Minibinder variants against an HxlR-type helix-turn-helix protein

The target was an HTH hxlR-type domain-containing protein from Actinomycetes, and the sequence used may be a single domain of it.

Target sequence: MHPRNGTSPTAPAGPVGDSATGAPEGSPGAFPGRPADEGACSVAPGCSVQEVVDRVAGKWSVCILVAAADGPIRFTELERAIAGISRRMLTLTLRNLERDGLLIRTVYPTMPPRVEYSLTPMARELHAALVTLTTWAERHRADVAVARQRYDTRSA

Starting minibinder, 87 residues: MSKKEEAKILFEESKEILKDPKNIDVEKLERLLKKLIEIAVEEEDKEVMEDLDYVLDYVEVISPELYRELDKMFMEYLIEVIKRDNQ

In silico complex, binder last:
């Protein structure tokens, strides 16, 4: 065992997976402020699907979630793992993911302090969906290229 | 003096202040770190940004309230500069 930093693994900040999945009165479809909710997959602003897409649509958000999936990771390790990311973009994207509840930033009060990033349970669910999507994209990259070529050379 | 040299001076002075966490001159530390943040964001220099992260991590441990104020400014300035450079 290596309990180095004197912080116990800091008892979980409280149970996360409680029964909050009970049907609260504010079920998503019942919110009065959502005018276009019937077309939940519409491209209108405020659509829940569009909100999820916007959260991960940043060029770097997916890369960070994938890189952090195997456990706690430090800033410099992320920087090395994600080719081409600037420190500005890494800093901003990490804070946005933390603000969205997708990362936990843990500061260990050692000398010097140690900072690690890890996925929240919600982000692990999102990561699983992203893996499925990227697997589809990789499997069909050539199919898409062929389809585009056929379209572009079709009867002019 | 180059901005990178200026940043190094700010970083070293901030580290000295942080060595005695029970007697921190909060106003001076805040001034030094706001300037360091500006340089780090504008110069895109890895060493300067790494130095900034180092001292901000110490501030987070010692004075969470000061950290929150500095981090808010840091993020707001980052957003502004990124939008200017990547519109």
């Amino acid at each position: 065992m290596h309990p180095r930093n004197g912080t116990s693994p800091t008892a979980p900040a409280g149970p996360v997976g409680d029964s909050a999945t009970g049907a609260p009165e504010g079920s998503p479809g019942a919110f009065p402020g959502r005018p276009a909710d019937e077309g939940a997959c519409s491209v209108a602003p405020g659509c829940s699907v569009q909100e999820v897409v916007d959260r991960v649509a940043g060029k770097w958000s997916v890369c960070i979630l994938v890189a952090a999936a195997d456990g706690p990771i430090r800033f410099t390790e992320l920087e090395r793992a994600i080719a081409g990311i600037s420190r500005r973009m890494l800093t901003l994207t990490l804070r946005n993911l933390e603000r969205d509840g997708l990362l936990i930033r843990t500061v260990y009060p050692t000398m010097p302090p140690r900072v690690e990033y890890s996925l929240t349970p919600m982000a692990r669910e999102l990561h699983a969906a992203l893996v499925t999507l990227t697997t589809w994209a990789e499997r069909h990259r050539a199919d898409v290229a062929v389809a585009r070529q056929r379209y572009d050379t079709r009867s002019a | 003096m180059s901005k990178k040299e200026e940043a190094k001076i700010l970083f070293e002075e901030s580290k000295e202040i942080l060595k005695d966490p029970k007697n921190i001159d909060v106003e001076k530390l805040e001034r030094l770190l706001k300037k360091l943040i500006e340089i780090a964001v504008e110069e895109e220099d890895k060493e300067v940004m790494e130095d900034l992260d180092y001292v901000l991590d110490y501030v987070e441990v010692i004075s969470p309230e000061l950290y929150r104020e500095l981090d808010k400014m840091f993020m707001e300035y980052l957003i502004e500069v990124i939008k200017r450079d990547n519109q």

The site combined an arginine-rich helical surface (target R87, R88, M89, T91, L92 and R95) with strands carrying target R105, V107 and V115 and the proline-rich loop between them. Binder helix 3 stretched from target R87 to that loop, while helix 4 lay along the helical surface.

All structures and binding outcomes here came from computation, and none was checked by experiment. Each variant was made by mutating the parent sequence, meaning the best binder design up to that point, and was compared with it.

1. With E44→D, M49→W and Y58→R, the design was expected to be a stronger binder, and it became the parent sequence. In helix 3, M49 had touched only target R87, whereas the broad tryptophan ring also reached target R88 and T91. Loop residue 44 lost its salt bridge to target R88 but stayed against it, and R58 kept the tyrosine's contacts with target M111, P112 and P113. The wider packing of W49 may have helped, though it was not tested alone.

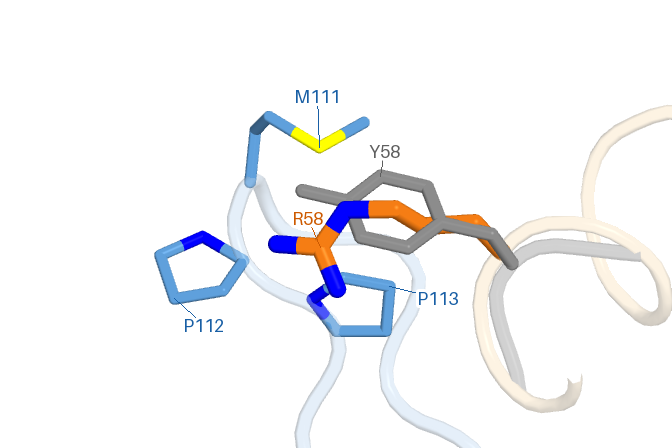
Y58→R beside target M111, P112 and P113, with the old side chain gray, the new one orange and target residues blue. Here and below, any dashes link polar atoms that lie close in one sampled model; the discussion ignores those that don't recur across predictions.

2. A7→G and I82→K gave what was expected to be a stronger binder, and both were carried forward. Position 7, in helix 1, made no lasting target contact. In helix 4, isoleucine had rested on target R88, M89 and L92, while lysine kept only M89. Nearby contacts shifted both ways, with binder Y54 settling on target P112 and P113 and binder D44 leaving target R88. These changes did not clearly explain the gain.

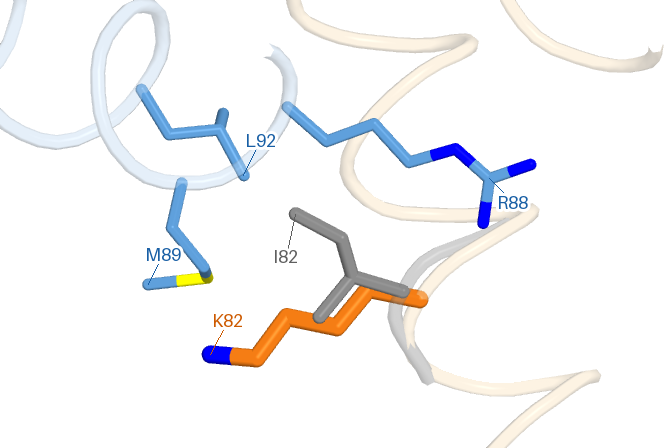
I82→K with target R88, M89 and L92.

3. The variant carrying D71→Y and M75→Q was expected to be a much weaker binder and was set aside. In the parent's helix 4, D71 formed a salt bridge with target R95, and M75 lay against target T91, L92 and R95. The variant could not be placed reliably on the target, perhaps because it gave up both a complementary charge and a nonpolar contact.

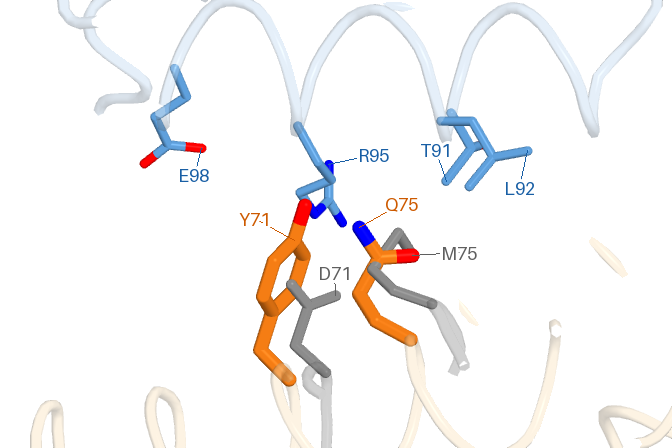
M75→Q and D71→Y laid onto the parent's pose, with target T91, L92, R95 and E98.

4. K46→W, L78→M and V81→Y were expected to make a far weaker binder, so the parent sequence stayed. Binder K46 and V81 had only grazed target R87 and R88, respectively, while L78 in helix 4 sat among target R88, T91 and L92. No dependable binding mode emerged. Bulky rings at the margins or a poorer fit at position 78 could have been responsible.

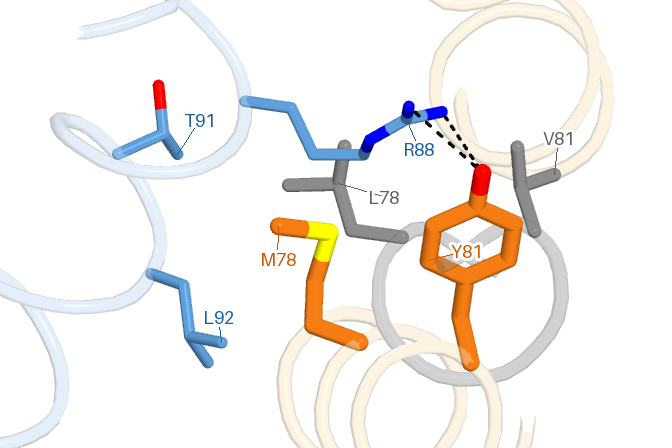
L78→M and V81→Y near target R88, T91 and L92.

5. A much weaker binder was expected from V41→E with M75→Q, and neither was kept. V41, in helix 2, had made a backbone hydrogen bond to target R88, which glutamate could in principle also make. The variant's placement was uncertain. Both variants containing Q75 fared badly, suggesting that a polar amide was a poor substitute for methionine near target L92, although it was never tested alone.

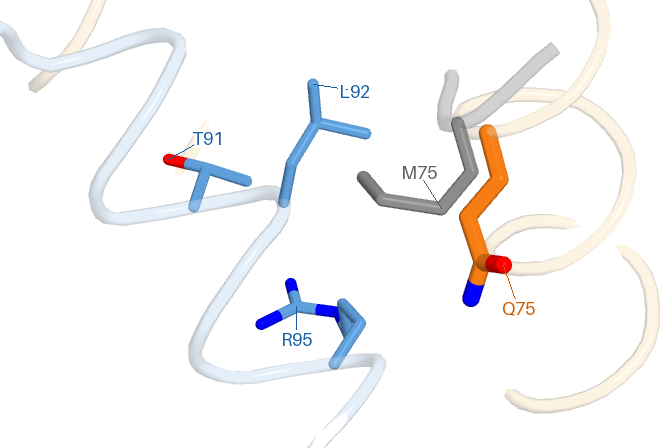
M75→Q laid onto the parent's pose, with target T91, L92 and R95.

6. D57→Y alone was expected to produce a far weaker binder and was rejected. The aspartate in helix 3 had formed a salt bridge with target R105 while touching target P113 and V115. Tyrosine preserved that packing but could not pair charges with the arginine. The lost salt bridge was the likeliest cause, although binder D71 also stopped packing against target R95.

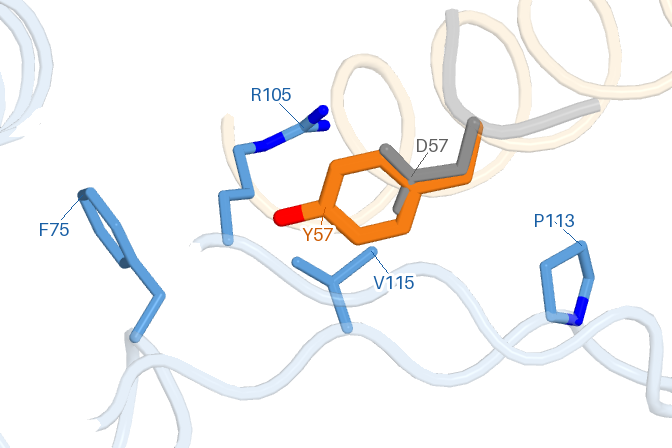
D57→Y among target F75, R105, P113 and V115.

7. Combining Y54→F, V61→A and K82→R led to a design expected to be a much weaker binder, which was dropped. In the parent, Y54 lay on target P112 and P113, V61 on target P109, and K82 on target M89. With no trustworthy model of the new complex, the effects of removing a hydroxyl, shortening a nonpolar side chain and adding arginine near a basic surface could not be separated.

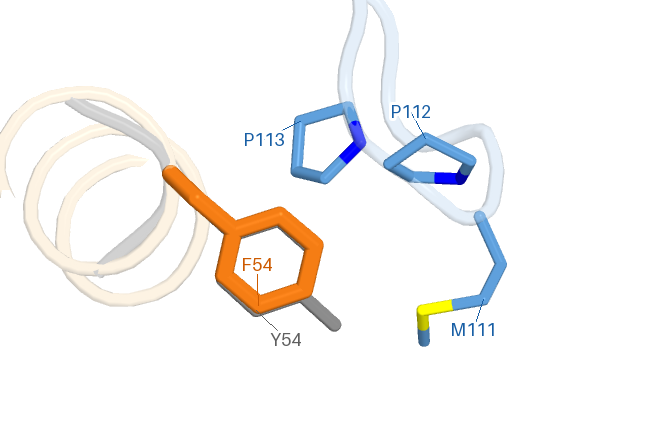
Y54→F laid onto the parent's pose, with target M111, P112 and P113.

8. The single mutation V61→L was expected to give a stronger binder and entered the parent sequence. Valine at this helix 3 position had reached only target P109, but the longer leucine also met target V107 and P113. Fuller coverage of this nonpolar patch probably accounted for the gain, which came even though binder Y67 lost its hydrogen bond to target R95.

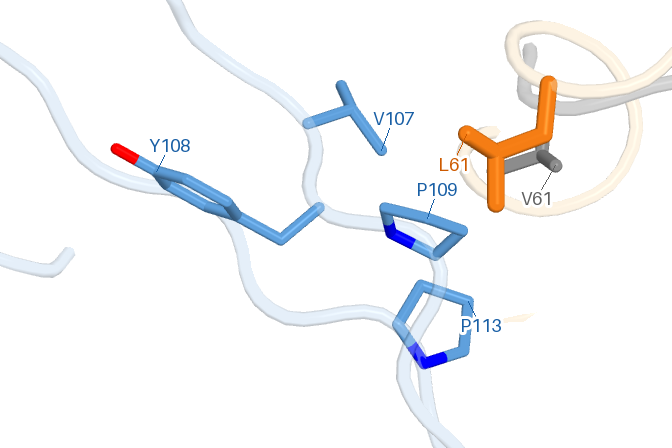
V61→L with target V107, Y108, P109 and P113.

9. After Y67→V and L78→D, the design was expected to be a far weaker binder, and it went no further. In helix 4, Y67 had hydrogen-bonded to target R105, and L78 had nestled against target R88, T91 and L92. The variant found no convincing position on the target. Putting a carboxylate where leucine had packed was plausibly costly, even with an arginine nearby.

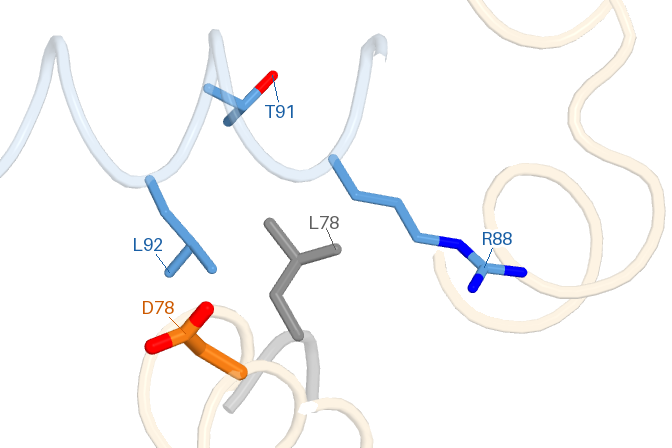
L78→D laid onto the parent's pose, with target R88, T91 and L92.

10. D57→L, D71→F and D85→G together were expected to yield a much weaker binder and were not adopted. The aspartates had formed salt bridges with target R105, R95 and R88, respectively, and the complex could no longer be modelled with confidence. Stripping negative charge from a face opposite so many arginines was a likely cause, and glycine may also have loosened the end of helix 4.

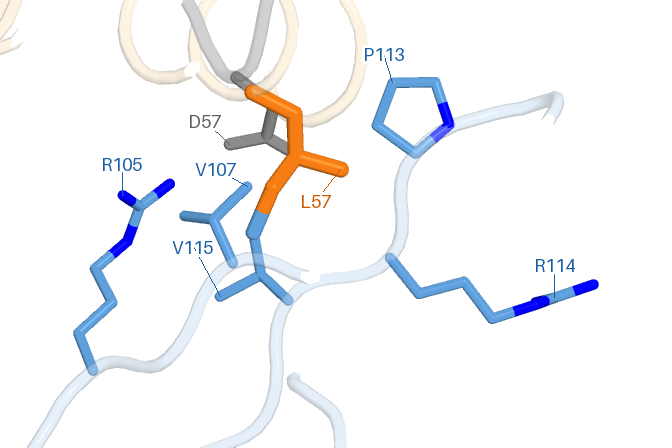
D57→L with target R105, V107, P113, R114 and V115.

11. A stronger binder was expected from D53→M, E60→H and K82→I, and this variant became the parent sequence. The restored isoleucine again covered target R88 and L92 as well as M89. In helix 3, H60 stayed on target V107 but lacked the glutamate's salt bridge to target R105, and position 53 had no persistent contact before or after. Binder W49 also picked up target T91, and binder L61 reached target Y108. Better nonpolar packing may have outweighed the lost charge pair, but no one mutation could be credited.

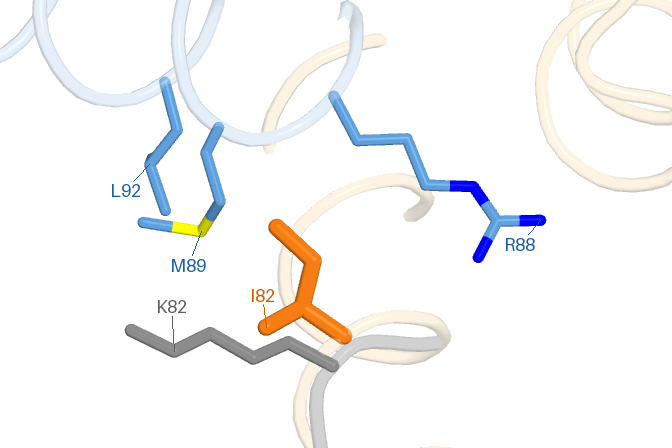
K82→I with target R88, M89 and L92.

12. The pair K46→M and L78→N was expected to make a weaker binder, leaving the parent sequence in place. M46, in helix 3, touched target R87 as lysine had. N78 hydrogen-bonded to the backbone of target R88 and stayed against that residue, but lost the leucine's contacts with target T91 and L92. The new polar bond apparently did not repay the lost packing.

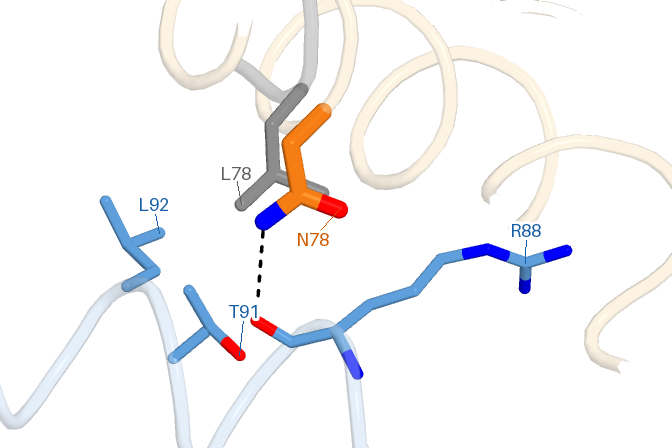
L78→N beside target R88, T91 and L92.

13. With V41→W, V81→E and D85→Y, the variant was expected to be a far weaker binder and was discarded. All three parent residues bordered target R88: V41 through a backbone hydrogen bond, V81 by a glancing contact and D85 through a salt bridge. No reliable arrangement was predicted. Large rings may have crowded the arginine, and the new glutamate did not rescue the combination.

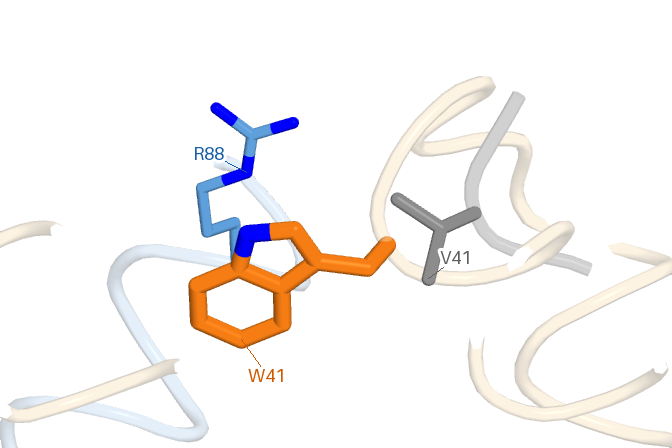
V41→W next to target R88.

14. F11→Y, H60→D and L61→V were expected to leave the binder about as strong as before, and the parent sequence was retained. D60 restored a salt bridge to target R105, while V61 kept target P109 and P113 but lost V107 and Y108. Position 11, in helix 1, had no steady contact in either form. A gain in charge pairing may have offset the loss of packing.

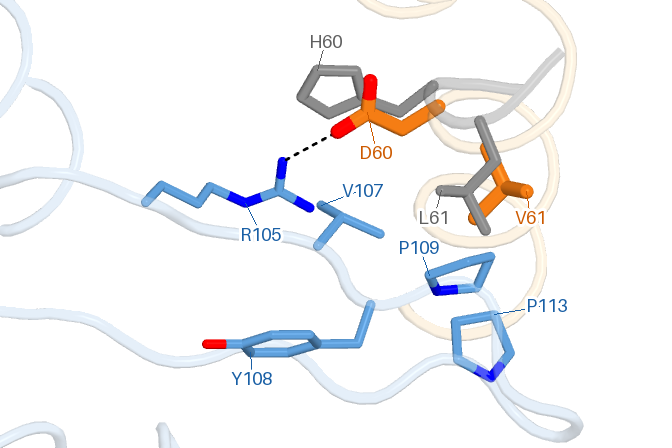
L61→V and H60→D with target R105, V107, Y108, P109 and P113.

15. The variant with H60→Y and Y67→Q was expected to be a binder of similar strength and was not carried forward. Y60 rested on target V107 as histidine had, while Q67 lost the hydrogen bond to target R105 and made no lasting contact. That bond therefore seemed dispensable, unless the new ring at position 60 compensated for it.

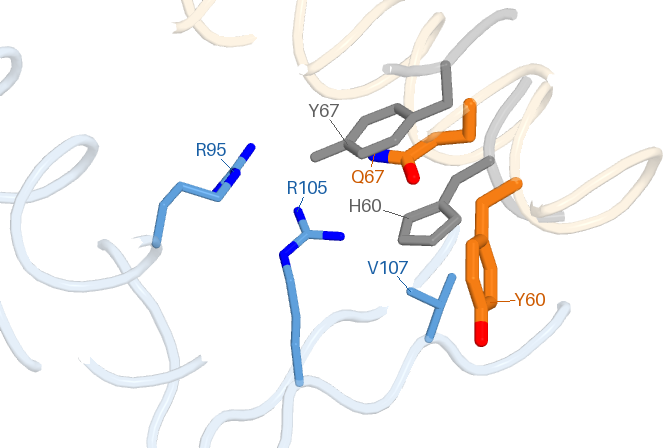
H60→Y and Y67→Q near target R95, R105 and V107.

16. R58→E and L78→V were expected to result in a much weaker binder, and neither was retained. Binder R58 had lain along target M111 and P113, and binder L78 against target R88, T91 and L92. The variant had no well-defined binding mode. Valine is shorter than leucine and less favorable in a helix, which may have mattered, but the charge reversal at position 58 could also have contributed.

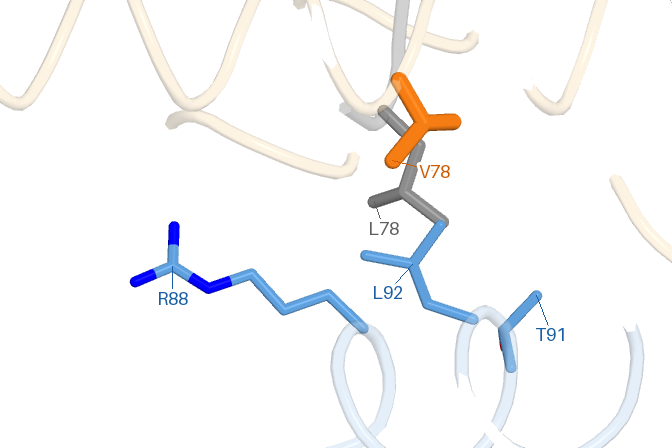
L78→V with target R88, T91 and L92.

17. A far weaker binder was expected from K46→L, Y67→K and I82→M, so the parent sequence stood. In the parent, K46 touched target R87, Y67 bonded to target R105, and I82 fitted against target R88, M89 and L92. The variant's position on the target was unresolved. Since glutamine had been tolerated at position 67, repulsion between the new lysine and target arginines was more plausible than loss of the hydrogen bond alone, though the other mutations could not be excluded.

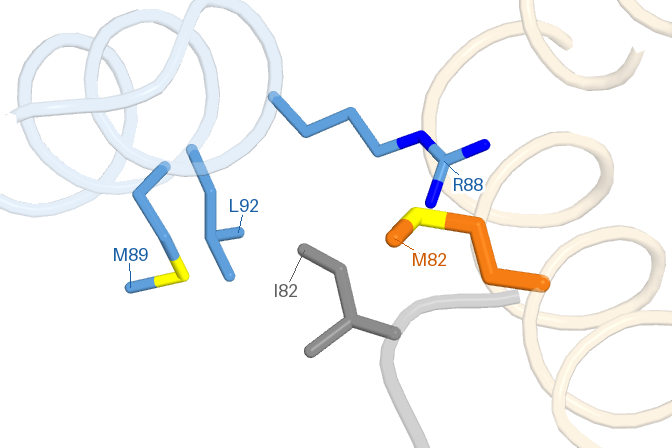
I82→M laid onto the parent's pose, with target R88, M89 and L92.

18. W49→F with D71→A was expected to give a much weaker binder and was not kept. The tryptophan had spanned target R87, R88 and T91, and the aspartate had paired with target R95. No credible complex was obtained. Both the smaller ring and the missing charge may have hurt; every variant lacking D71 fared badly, though each carried other mutations.

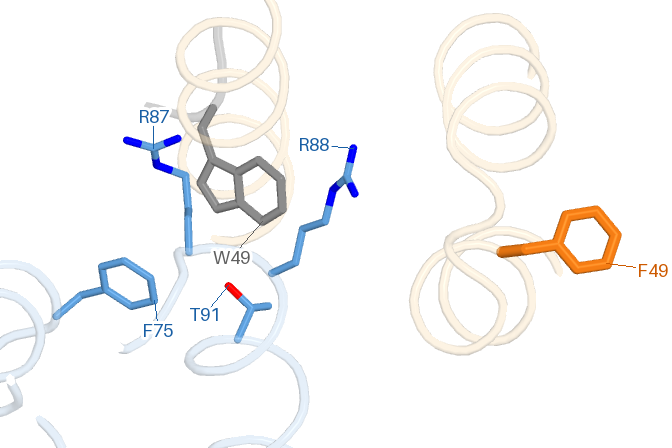
W49→F laid onto the parent's pose, with target F75, R87, R88 and T91.

The best design overall was variant 11, which had a confidently predicted interface and was expected to be a much stronger binder than the starting design. It carried A7→G, E44→D, M49→W, D53→M, Y58→R, E60→H and V61→L, with position 82 back at isoleucine.

Final sequence: MSKKEEGKILFEESKEILKDPKNIDVEKLERLLKKLIEIAVEEDDKEVWEDLMYVLDRVHLISPELYRELDKMFMEYLIEVIKRDNQ

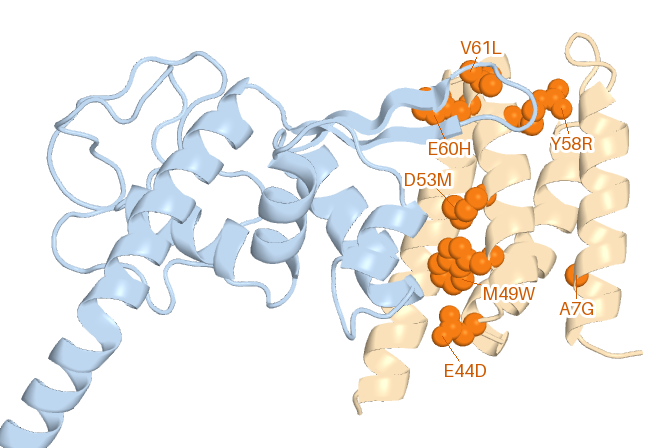
The final complex, with the target pale blue, the binder pale orange and side chains that differ from the start as orange spheres.

Overall, the predictions favored acidic side chains opposite the target's arginines. The clearest case was binder D57 against target R105. Binder D71 against target R95 and binder D85 against target R88 had support only from combined mutations, and binder D44 paired with target R87 in the final model.

Between those charges, the predictions favored close nonpolar packing. Leucine at binder position 61 covered target V107 and the proline loop, and was the only gain shown by a lone mutation. Leucine at position 78 lay against target R88, T91 and L92, and every variant replacing it was expected to be weaker. Binder W49, Y54, M75 and I82 added to the packed surface, while position 60 accepted acidic or aromatic residues. The models argued against removing the aspartates that paired with arginines and, less directly, against polar or shorter residues at 78, glutamine at 75, lysine at 67 and bulky rings at 41, 81 or 85.